# An antibody Fv against a Flavobacteriaceae RNA-binding protein

This site on an RNA-binding protein from unclassified Flavobacteriaceae mixes aliphatic and aromatic side chains with lysines and carboxylates. A binder has to cover the nonpolar surface without leaving buried charges unpaired. All structures and outcomes here were computed, and no affinity was measured.

Target sequence: MRIDQFLWNIRYFKSRSQSTNACKKGKIKLNNKIIKPSKEIGIGEIIEIRKKQNNFKIKISDIPKKRVGPKISNLYFEDLTDYSILKKNQMINISKKIERNEKGRPTKKQRREIDNFLN

Starting Fv: VH: QVQLVQSGAEVKKPGASVKVSCKASGYTFTTSYISWVRQAPGQGIEWMGWIYPLEDEANYAQKVQGRVTMTTDRSTSTAYMDLRSLRSDDTAVYYCARTGGGTSSVSDDPTRRYVWGQGTTVTVSS VL: DVVMTQSPLSLPVTLGQPASISCRSSQSLVTSMGANNLNWFQQRPGQSPRRLIYKLDFRDSGVPDRFSGSGSGTDFTLKISRVEAEDVGFYYCMQSLGLRYTFGGGTKVEIK

Predicted starting complex, target first:
Amino acid sequence: MRIDQFLWNIRYFKSRSQSTNACKKGKIKLNNKIIKPSKEIGIGEIIEIRKKQNNFKIKISDIPKKRVGPKISNLYFEDLTDYSILKKNQMINISKKIERNEKGRPTKKQRREIDNFLN
Amino acid sequence: QVQLVQSGAEVKKPGASVKVSCKASGYTFTTSYISWVRQAPGQGIEWMGWIYPLEDEANYAQKVQGRVTMTTDRSTSTAYMDLRSLRSDDTAVYYCARTGGGTSSVSDDPTRRYVWGQGTTVTVSS
Amino acid sequence: DVVMTQSPLSLPVTLGQPASISCRSSQSLVTSMGANNLNWFQQRPGQSPRRLIYKLDFRDSGVPDRFSGSGSGTDFTLKISRVEAEDVGFYYCMQSLGLRYTFGGGTKVEIK
């Protein structure tokens, strides 16, 4: 099964075109290599997905024959993402927005985001 | 049929090391994690770590980090757990388990079940 | 590491009656990938552990439908709808969030 088909079948992307485009834009790695949308995948292989400056990592547990329902989609992979790194990246991004927004004072929205992150 | 067969019981002194083996059969060895757990007498189950044979990637529980090494031999489909600097509180039954490989929600595939070894008793005494 | 707290430690039950075991995690087990990273294991006397439930509420192959899992982010329950004699033993929750797993302390189920 092609990697772009797989990511669509497990509902990671809302459409096949989004999955194919993510591969073409170099947002998808298989076994630490950027790949073409047509790359074939196998059970046990590692997919890394860049989304909004975050890196997600999954191991393929099984290969579906068709697009699966949302309830069972997560049975086809194991989530290997290090969420402590994602929390750090979120805080860095908030800090960069404050620096860019001139006055060094957080907006109401940015303050809520910081408060949510710290809680 | 999927099977994990562990090495025999061991008696060790404090400060020694032990290496427990876990021979796998009946499935593709490289596609599933091997987890190691232990159970001290009269106690609950403690996860020690897992190893993924395809990548030789291991992750260890914080309590045993620095004292444990998990390895595999793909040619013999065997996983190993080496625990060093043994203490009396390392006395336990040690289990390997096949974990990770996908479970189809619509099939009863025995090659994808959680499968456990028979256990290896390690006794650490003076 | 995520701390898993089970209750009760001992659960005497009557055959044919329901039983319920609680487990609480020190942090949420739900991720942006949508998986609930909670598992339930059974250990019958003198046997190796057996997985009953994975990803919160999915029964493993060959597990009777009298076992069900439920819960939210940090609070989880294993239910046995009608206890049978073969259900005697220890029950453990286990979290599988990220790269380091942890078990709860266990619950002994025994017949009154």
């Amino acid at each position: 099964m092609r990697i772009d088909q797989f990511l669509w079948n497990i509902r990671y992307f809302k459409s096949r075109s989004q999955s194919t485009n993510a591969c073409k834009k170099g947002k998808i790695k298989l076994n630490n290599k950027i790949i073409k949308p047509s790359k074939e995948i196998g059970i046990g292989e590692i997919i890394e997905i860049r989304k909004k400056q975050n890196n997600f990592k999954i191991k393929i547990s099984d290969i579906p024959k068709k697009r699966v329902g949302p309830k069972i989609s997560n049975l086809y992979f194991e989530d290997l993402t290090d969420y402590s790194i994602l929390k750090k990246n979120q805080m860095i991004n908030i800090s960069k927005k404050i620096e860019r927004n001139e006055k060094g004072r957080p907006t109401k929205k940015q303050r809520r985001e910081i408060d949510n992150f710290l809680n | 049929q999927v099977q994990l067969v562990q090495s025999g019981a061991e008696v060790k002194k404090p400060g020694a090391s032990v290496k427990v083996s876990c021979k796998a059969s009946g499935y593709t060895f490289t596609t599933s994690y091997i987890s190691w757990v232990r159970q001290a007498p009269g106690q609950g189950i403690e996860w020690m770590g897992w190893i993924y044979p395809l990548e030789d990637e291991a992750n260890y529980a914080q309590k045993v980090q620095g004292r444990v090494t998990m390895t595999t031999d793909r040619s013999t489909s065997t996983a190993y757990m080496d625990l060093r600097s043994l203490r009396s509180d390392d006395t336990a039954v040690y289990y390997c388990a096949r974990t990770g490989g996908g479970t189809s929600s619509v099939s009863d595939d025995p090659t994808r079940r959680y499968v456990w070894g028979q256990g290896t008793t390690v006794t650490v005494s003076s | 590491d995520v701390v898993m707290t089970q209750s009760p430690l001992s659960l005497p039950v009557t055959l044919g009656q329901p039983a319920s075991i609680s487990c609480r995690s020190s942090q949420s087990l739900v991720t942006s990938m949508g998986a609930n990273n909670l598992n339930w294991f059974q250990q019958r006397p003198g046997q190796s552990p057996r997985r009953l439930i994975y990803k919160l509420d999915f029964r493993d192959s060959g597990v009777p439908d009298r076992f069900s899992g439920s819960g939210s982010g940090t609070d989880f329950t294993l239910k046995i709808s009608r206890v049978e004699a073969e259900d005697v033993g220890f029950y453990y929750c286990m979290q599988s969030l990220g790269l380091r797993y942890t078990f709860g302390g266990g619950t002994k189920v025994e017949i009154k």

Binder residues are marked HC (heavy chain) or LC (light chain), and unmarked residues belong to the target. Numbering is sequential along each chain. Each variant was built on and compared with the incumbent, the best design so far.

## CDR-H3 and the contacts at Leu75 and Tyr83

HC T103V/V106I was predicted to outperform the starting design and became the incumbent. HC Thr103 had only grazed Leu75, whereas valine packed against Leu75 and Tyr76. Exchanging a hydroxyl for a methyl plausibly suited this nonpolar patch, although neither mutation was tested alone. HC residue 106 made no steady contact in either form, and HC Arg112 lost a hydrogen bond to the Ser61 backbone.

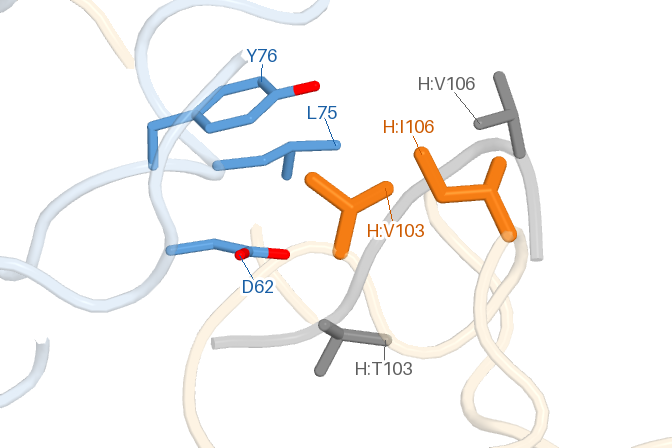
HC T103V/V106I near Asp62, Leu75 and Tyr76, with old side chains gray, new ones orange and target residues blue. Throughout, dashed lines are the polar contacts of just the one model drawn; the text goes by what most predictions agree on, which may be fewer bonds.

For LC T31Y/L97I, the predicted consequence was a large loss in complex formation. Both original residues had rested against Tyr83, and LC Thr31 also hydrogen-bonded to it. Tyrosine may have been too bulky there, but the variant yielded no reliable pose to show this.

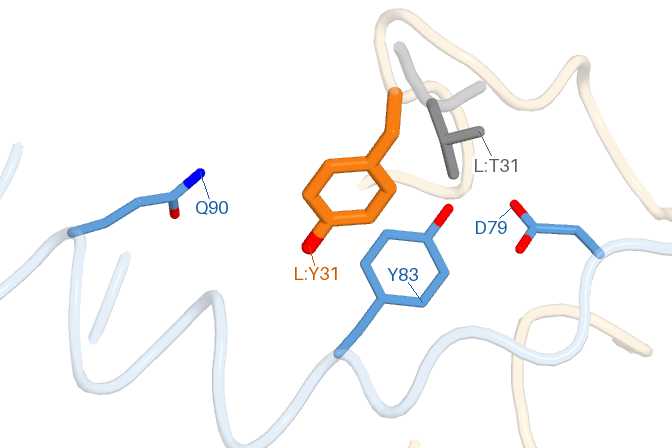
LC T31Y with Asp79, Tyr83 and Gln90.

The variant combining HC T31L/L54F/V103A with LC A35V was expected to bind far more weakly than the incumbent. It could not be placed with confidence. Alanine shortened the side chain that had covered Leu75 and Tyr76, while LC Val35 added bulk beside Asn74, and either might have hurt. HC Thr31 and HC Leu54 had made only glancing contacts around Gly44.

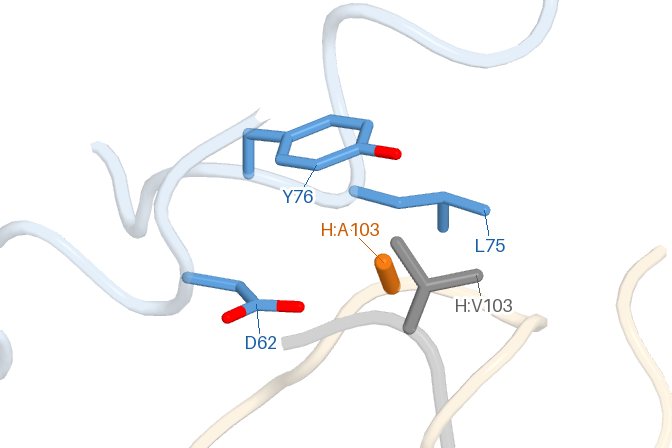
HC V103A with Asp62, Leu75 and Tyr76.

## CDR-H1, CDR-H2 and the loops around Asn74

Introduced together, HC E55Q and LC Y101R improved predicted binding and were carried forward. HC Glu55 had skirted Asn31, Ile46 and Lys57, whereas glutamine hydrogen-bonded to Asn31 and packed against Ile46. A neutral amide is probably easier to bury there than a carboxylate. LC residue 101 had no steady contact at this stage, though its contribution was not separated. Elsewhere, the LC Met33 backbone gained a hydrogen bond to Asn74.

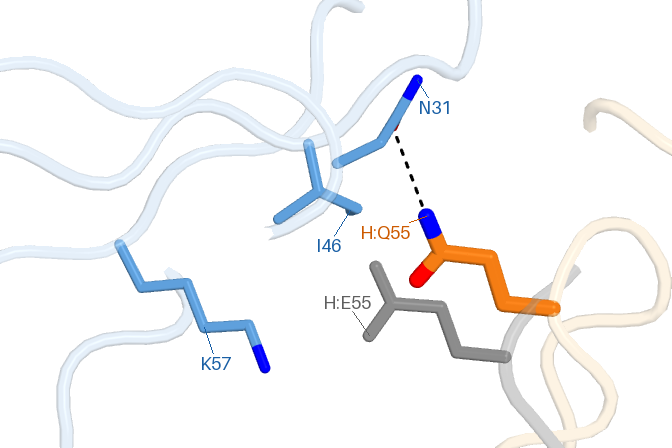
HC E55Q with Asn31, Ile46 and Lys57.

LC G34E/F58Y was predicted to underperform the incumbent by a wide margin. LC Tyr58 kept the ring contact with Leu75 and added a hydrogen bond to the Lys71 backbone. However, LC Glu34 found no partner, and the bond between LC Met33 and Asn74 disappeared. Replacing the flexible glycine may have altered the loop.

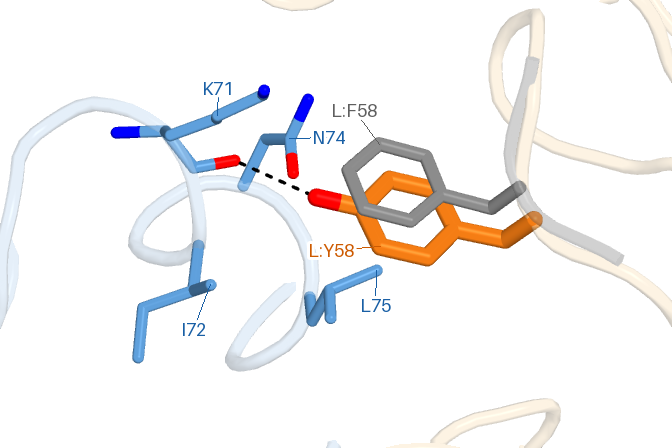
LC F58Y with Lys71, Ile72, Asn74 and Leu75.

Pairing HC Y33I with LC F58Y brought a large computed loss. The original rings had lain against Lys59 and Leu75, respectively. No dependable pose emerged, so the contacts could not identify the cause.

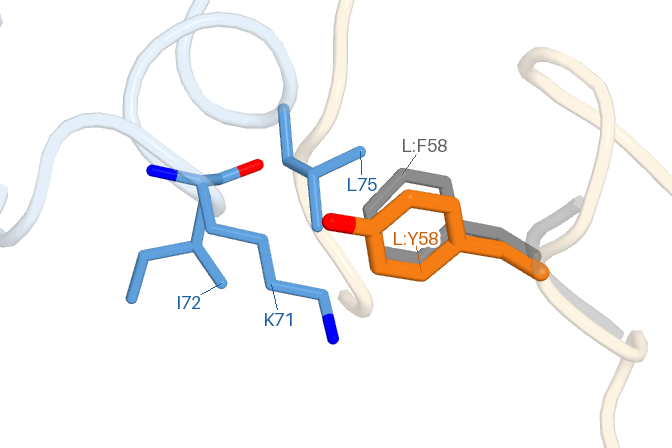
LC F58Y laid onto the incumbent's pose near Lys71, Ile72 and Leu75.

The variant with HC Y33T/G102L and LC L97I/L99P was expected to bind much more weakly. HC Thr33 hydrogen-bonded to Lys59 where tyrosine had packed against it, and HC Leu102 merely brushed Ser61. LC Ile97 stayed on Tyr83, while proline moved the contact of LC residue 99 from Leu80 to Asp82. The LC Met33 bond to Asn74 was again lost, which may have contributed.

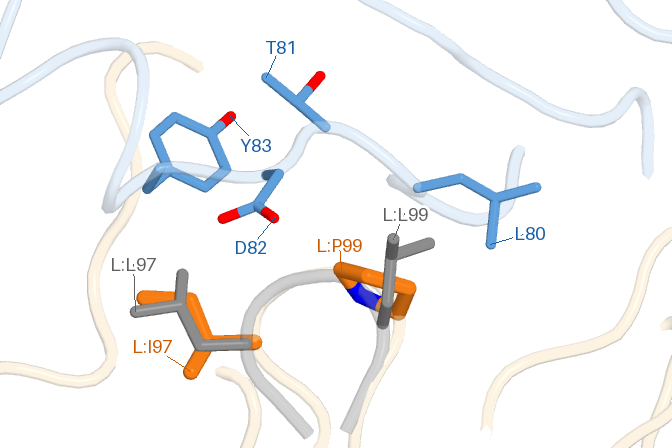
LC L97I/L99P with Leu80, Thr81, Asp82 and Tyr83.

When introduced together, HC T31I and LC G34E impaired predicted binding. HC Ile31 kept threonine's Gly44 contact and backbone hydrogen bond to Lys59 but no longer packed against Ile43. LC Glu34, like glycine, scarcely reached Asn74. Both variants containing LC G34E thus lost the neighboring LC Met33 hydrogen bond, suggesting that glycine supported the local backbone shape.

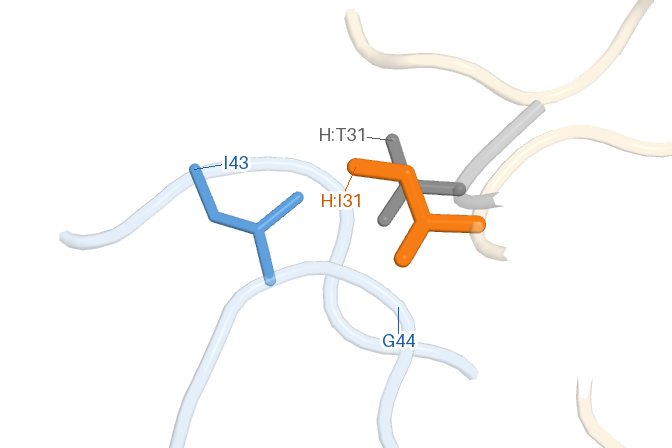
HC T31I with Ile43 and Gly44.

## The strands bearing Lys59, Glu78 and Asp79

LC N37Q was predicted to outperform the incumbent by a large margin and was retained. Asparagine had made no steady contact, whereas glutamine, one methylene longer, just reached Glu78 and Asp79. LC Tyr54 also regained packing against Leu75. The longer amide may have complemented the acidic strand, but such light contacts did not fully explain the size of the gain.

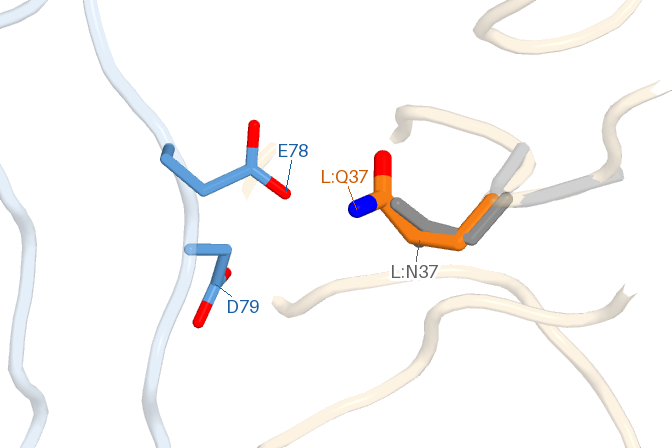
LC N37Q with Glu78 and Asp79.

For HC Y33L/Y52D/S105A with LC L99D, the computed result was a gain, and all four mutations were kept. HC Tyr52 had contacted Gly44, Ile46 and Lys59, whereas aspartate formed a salt bridge with Lys59. HC Leu33 preserved packing against Lys59 and Leu80, and HC Ala105 lost serine's faint contact with Leu75. LC Asp99 exchanged Leu80 packing for a backbone hydrogen bond with Thr81, although it lay near the like-charged Asp82. Pairing the lysine's charge was a plausible but unisolated source of the gain.

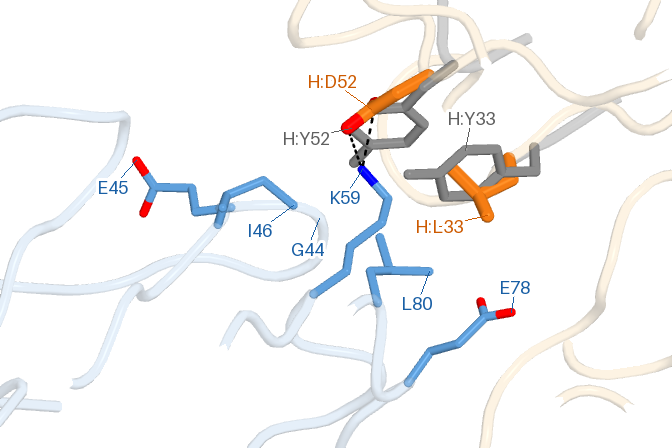
HC Y33L/Y52D with Gly44, Ile46, Lys59 and Leu80.

The variant joining HC T30W and LC A35L was expected to bind far more weakly. HC Thr30 had lain at the fringe of Gly44 and Lys59, and LC Ala35 directly against Asn74. As with the earlier enlargement of LC Ala35, no reliable pose resulted. Space beside Asn74 may be limited, though both variants carried other mutations.

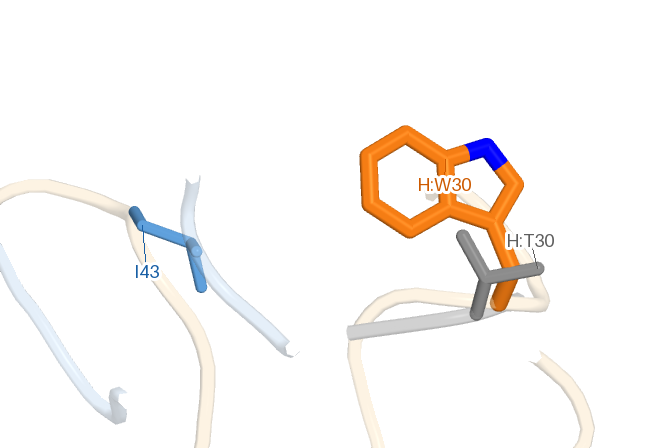
HC T30W laid onto the incumbent's pose near Ile43.

Introducing HC W50R with LC T31I impaired modelled binding. HC Trp50 had covered Leu80, but arginine made no lasting contact. LC Ile31 kept the Asp79 contact and added Phe77, while the LC Met33 bond to Asn74 was lost. The lost contacts may have outweighed the added packing.

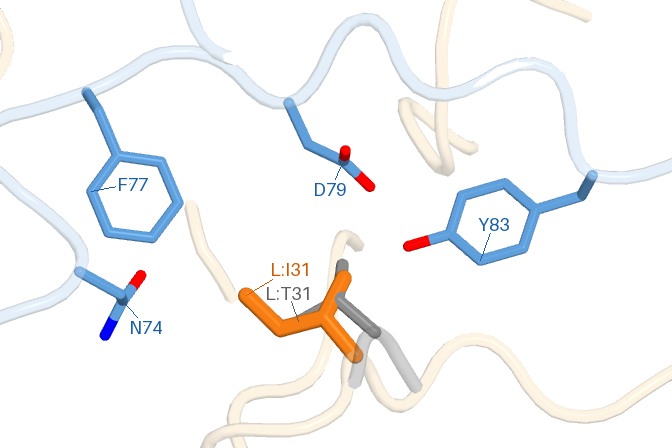
LC T31I with Asn74, Phe77, Asp79 and Tyr83.

## The aromatic patch and the surfaces at Leu75 and Leu80

HC R112H with LC M33F/L97I/D99F was predicted to underperform the incumbent. LC Phe33 extended methionine's contacts with Tyr12 and Phe77 to Phe56, Ile58 and Asp79, and LC Ile97 remained on Tyr83. LC Phe99 packed along Leu80, Thr81 and Asp82 without the backbone hydrogen bond. Histidine lost the salt bridge from HC Arg112 to Asp62, a cost that broader packing perhaps could not repay.

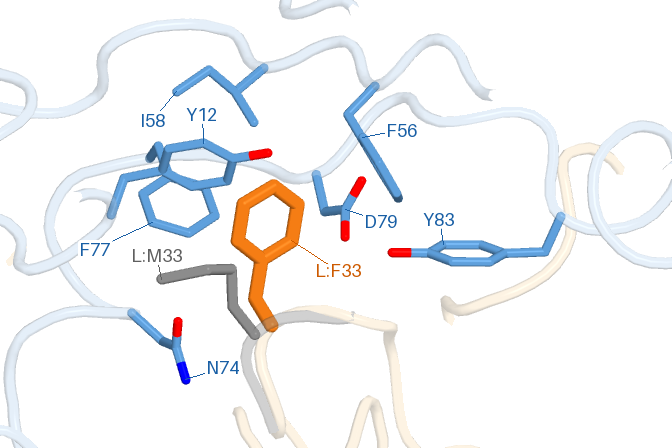
LC M33F with Tyr12, Phe56, Ile58, Phe77 and Asp79.

Combining HC L54M with LC Y54F/F58L/G98N produced a predicted loss. HC Met54 matched leucine's contacts with Gly44 and Glu45, and LC residue 98 remained peripheral. LC Phe54 and LC Leu58 only skimmed Leu75, where their predecessors had packed. Poorer coverage of that leucine was one likely explanation.

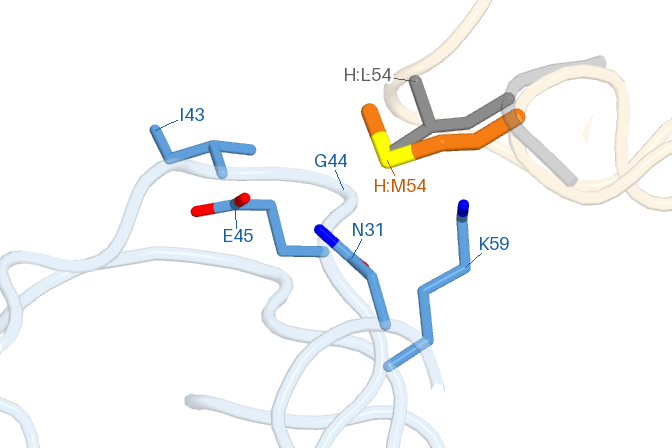
HC L54M with Asn31, Ile43, Gly44, Glu45 and Lys59.

The HC L33K variant was expected to bind far more weakly than the incumbent. Leucine had packed against Lys59 and Leu80, and this mutation alone left no trustworthy pose. The new positive charge probably repelled Lys59 and was poorly suited to Leu80.

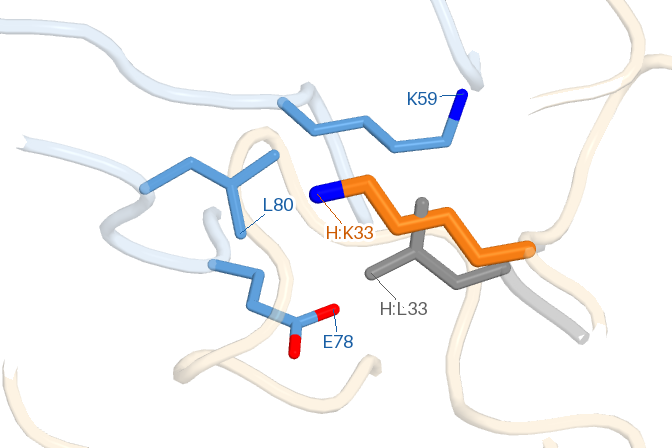
HC L33K laid onto the incumbent's pose near Lys59, Glu78 and Leu80.

Introducing LC T31S/S32T/L97F/D99L left predicted binding about the same, and the incumbent was kept. LC Ser31 hydrogen-bonded to Asp79, and LC Thr32 added a hydrogen bond to Tyr12 and packing against Phe77 and Asp79. LC Phe97 stayed on Tyr83, while LC Leu99 recovered Leu80 but gave up the Thr81 bond. That loss, with those of LC Gln27's bond to Lys87 and LC Lys55's contact with Leu75, may have offset the additions.

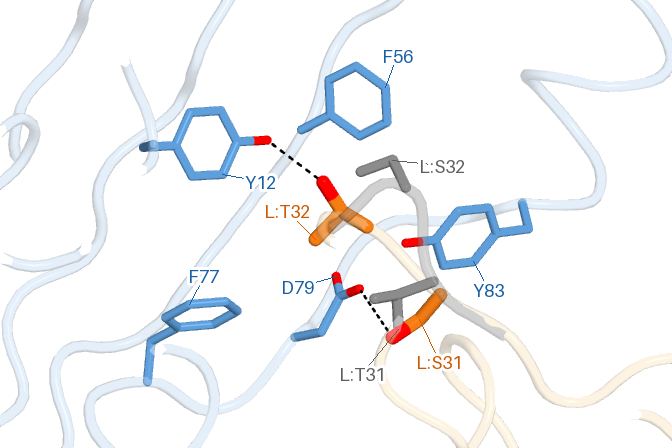
LC T31S/S32T with Tyr12, Phe56, Phe77, Asp79 and Tyr83.

## The whole interface

The best design carried HC Y33L/Y52D/E55Q/T103V/S105A/V106I and LC N37Q/L99D/Y101R. It was predicted to bind far better than the starting Fv. In its confidently modelled interface, HC Ile106 packed against Leu75 and LC Arg101 formed a salt bridge with Glu78, although neither had made steady contact when introduced.

Final Fv: VH: QVQLVQSGAEVKKPGASVKVSCKASGYTFTTSLISWVRQAPGQGIEWMGWIDPLQDEANYAQKVQGRVTMTTDRSTSTAYMDLRSLRSDDTAVYYCARTGGGVSAISDDPTRRYVWGQGTTVTVSS VL: DVVMTQSPLSLPVTLGQPASISCRSSQSLVTSMGANQLNWFQQRPGQSPRRLIYKLDFRDSGVPDRFSGSGSGTDFTLKISRVEAEDVGFYYCMQSLGDRRTFGGGTKVEIK

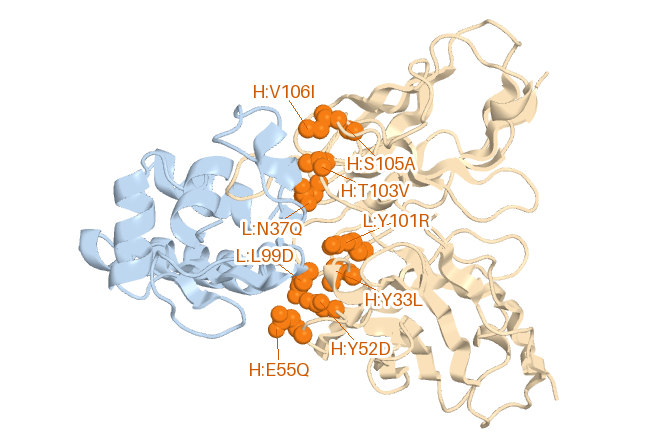
The final complex, with the target pale blue, the binder pale orange and side chains that differ from the start as orange spheres.

The predictions favored nonpolar cover for the target's leucines: aliphatic HC Val103 and HC Ile106 with aromatic LC Tyr54 and LC Phe58 around Leu75, and HC Leu33 and HC Trp50 on Leu80. LC Met33 and LC Leu97 covered the aromatic patch. Around these, the favored design paired charges, placing HC Asp52 at Lys59, HC Glu57 at Lys57, HC Arg112 at Asp62 and LC Arg101 at Glu78. Neutral amides suited HC position 55 and LC position 37, where LC N37Q gave the only gain traced to a single mutation.

The predictions argued most directly against lysine at HC position 33. Less certainly, since these mutations came in combinations, they disfavored replacing LC Gly34 or LC Phe58, enlarging LC Ala35, and isoleucine at LC position 97. Every variant seen to lose the backbone hydrogen bond from LC Met33 to Asn74 fared worse, and extra packing did not by itself ensure stronger predicted binding.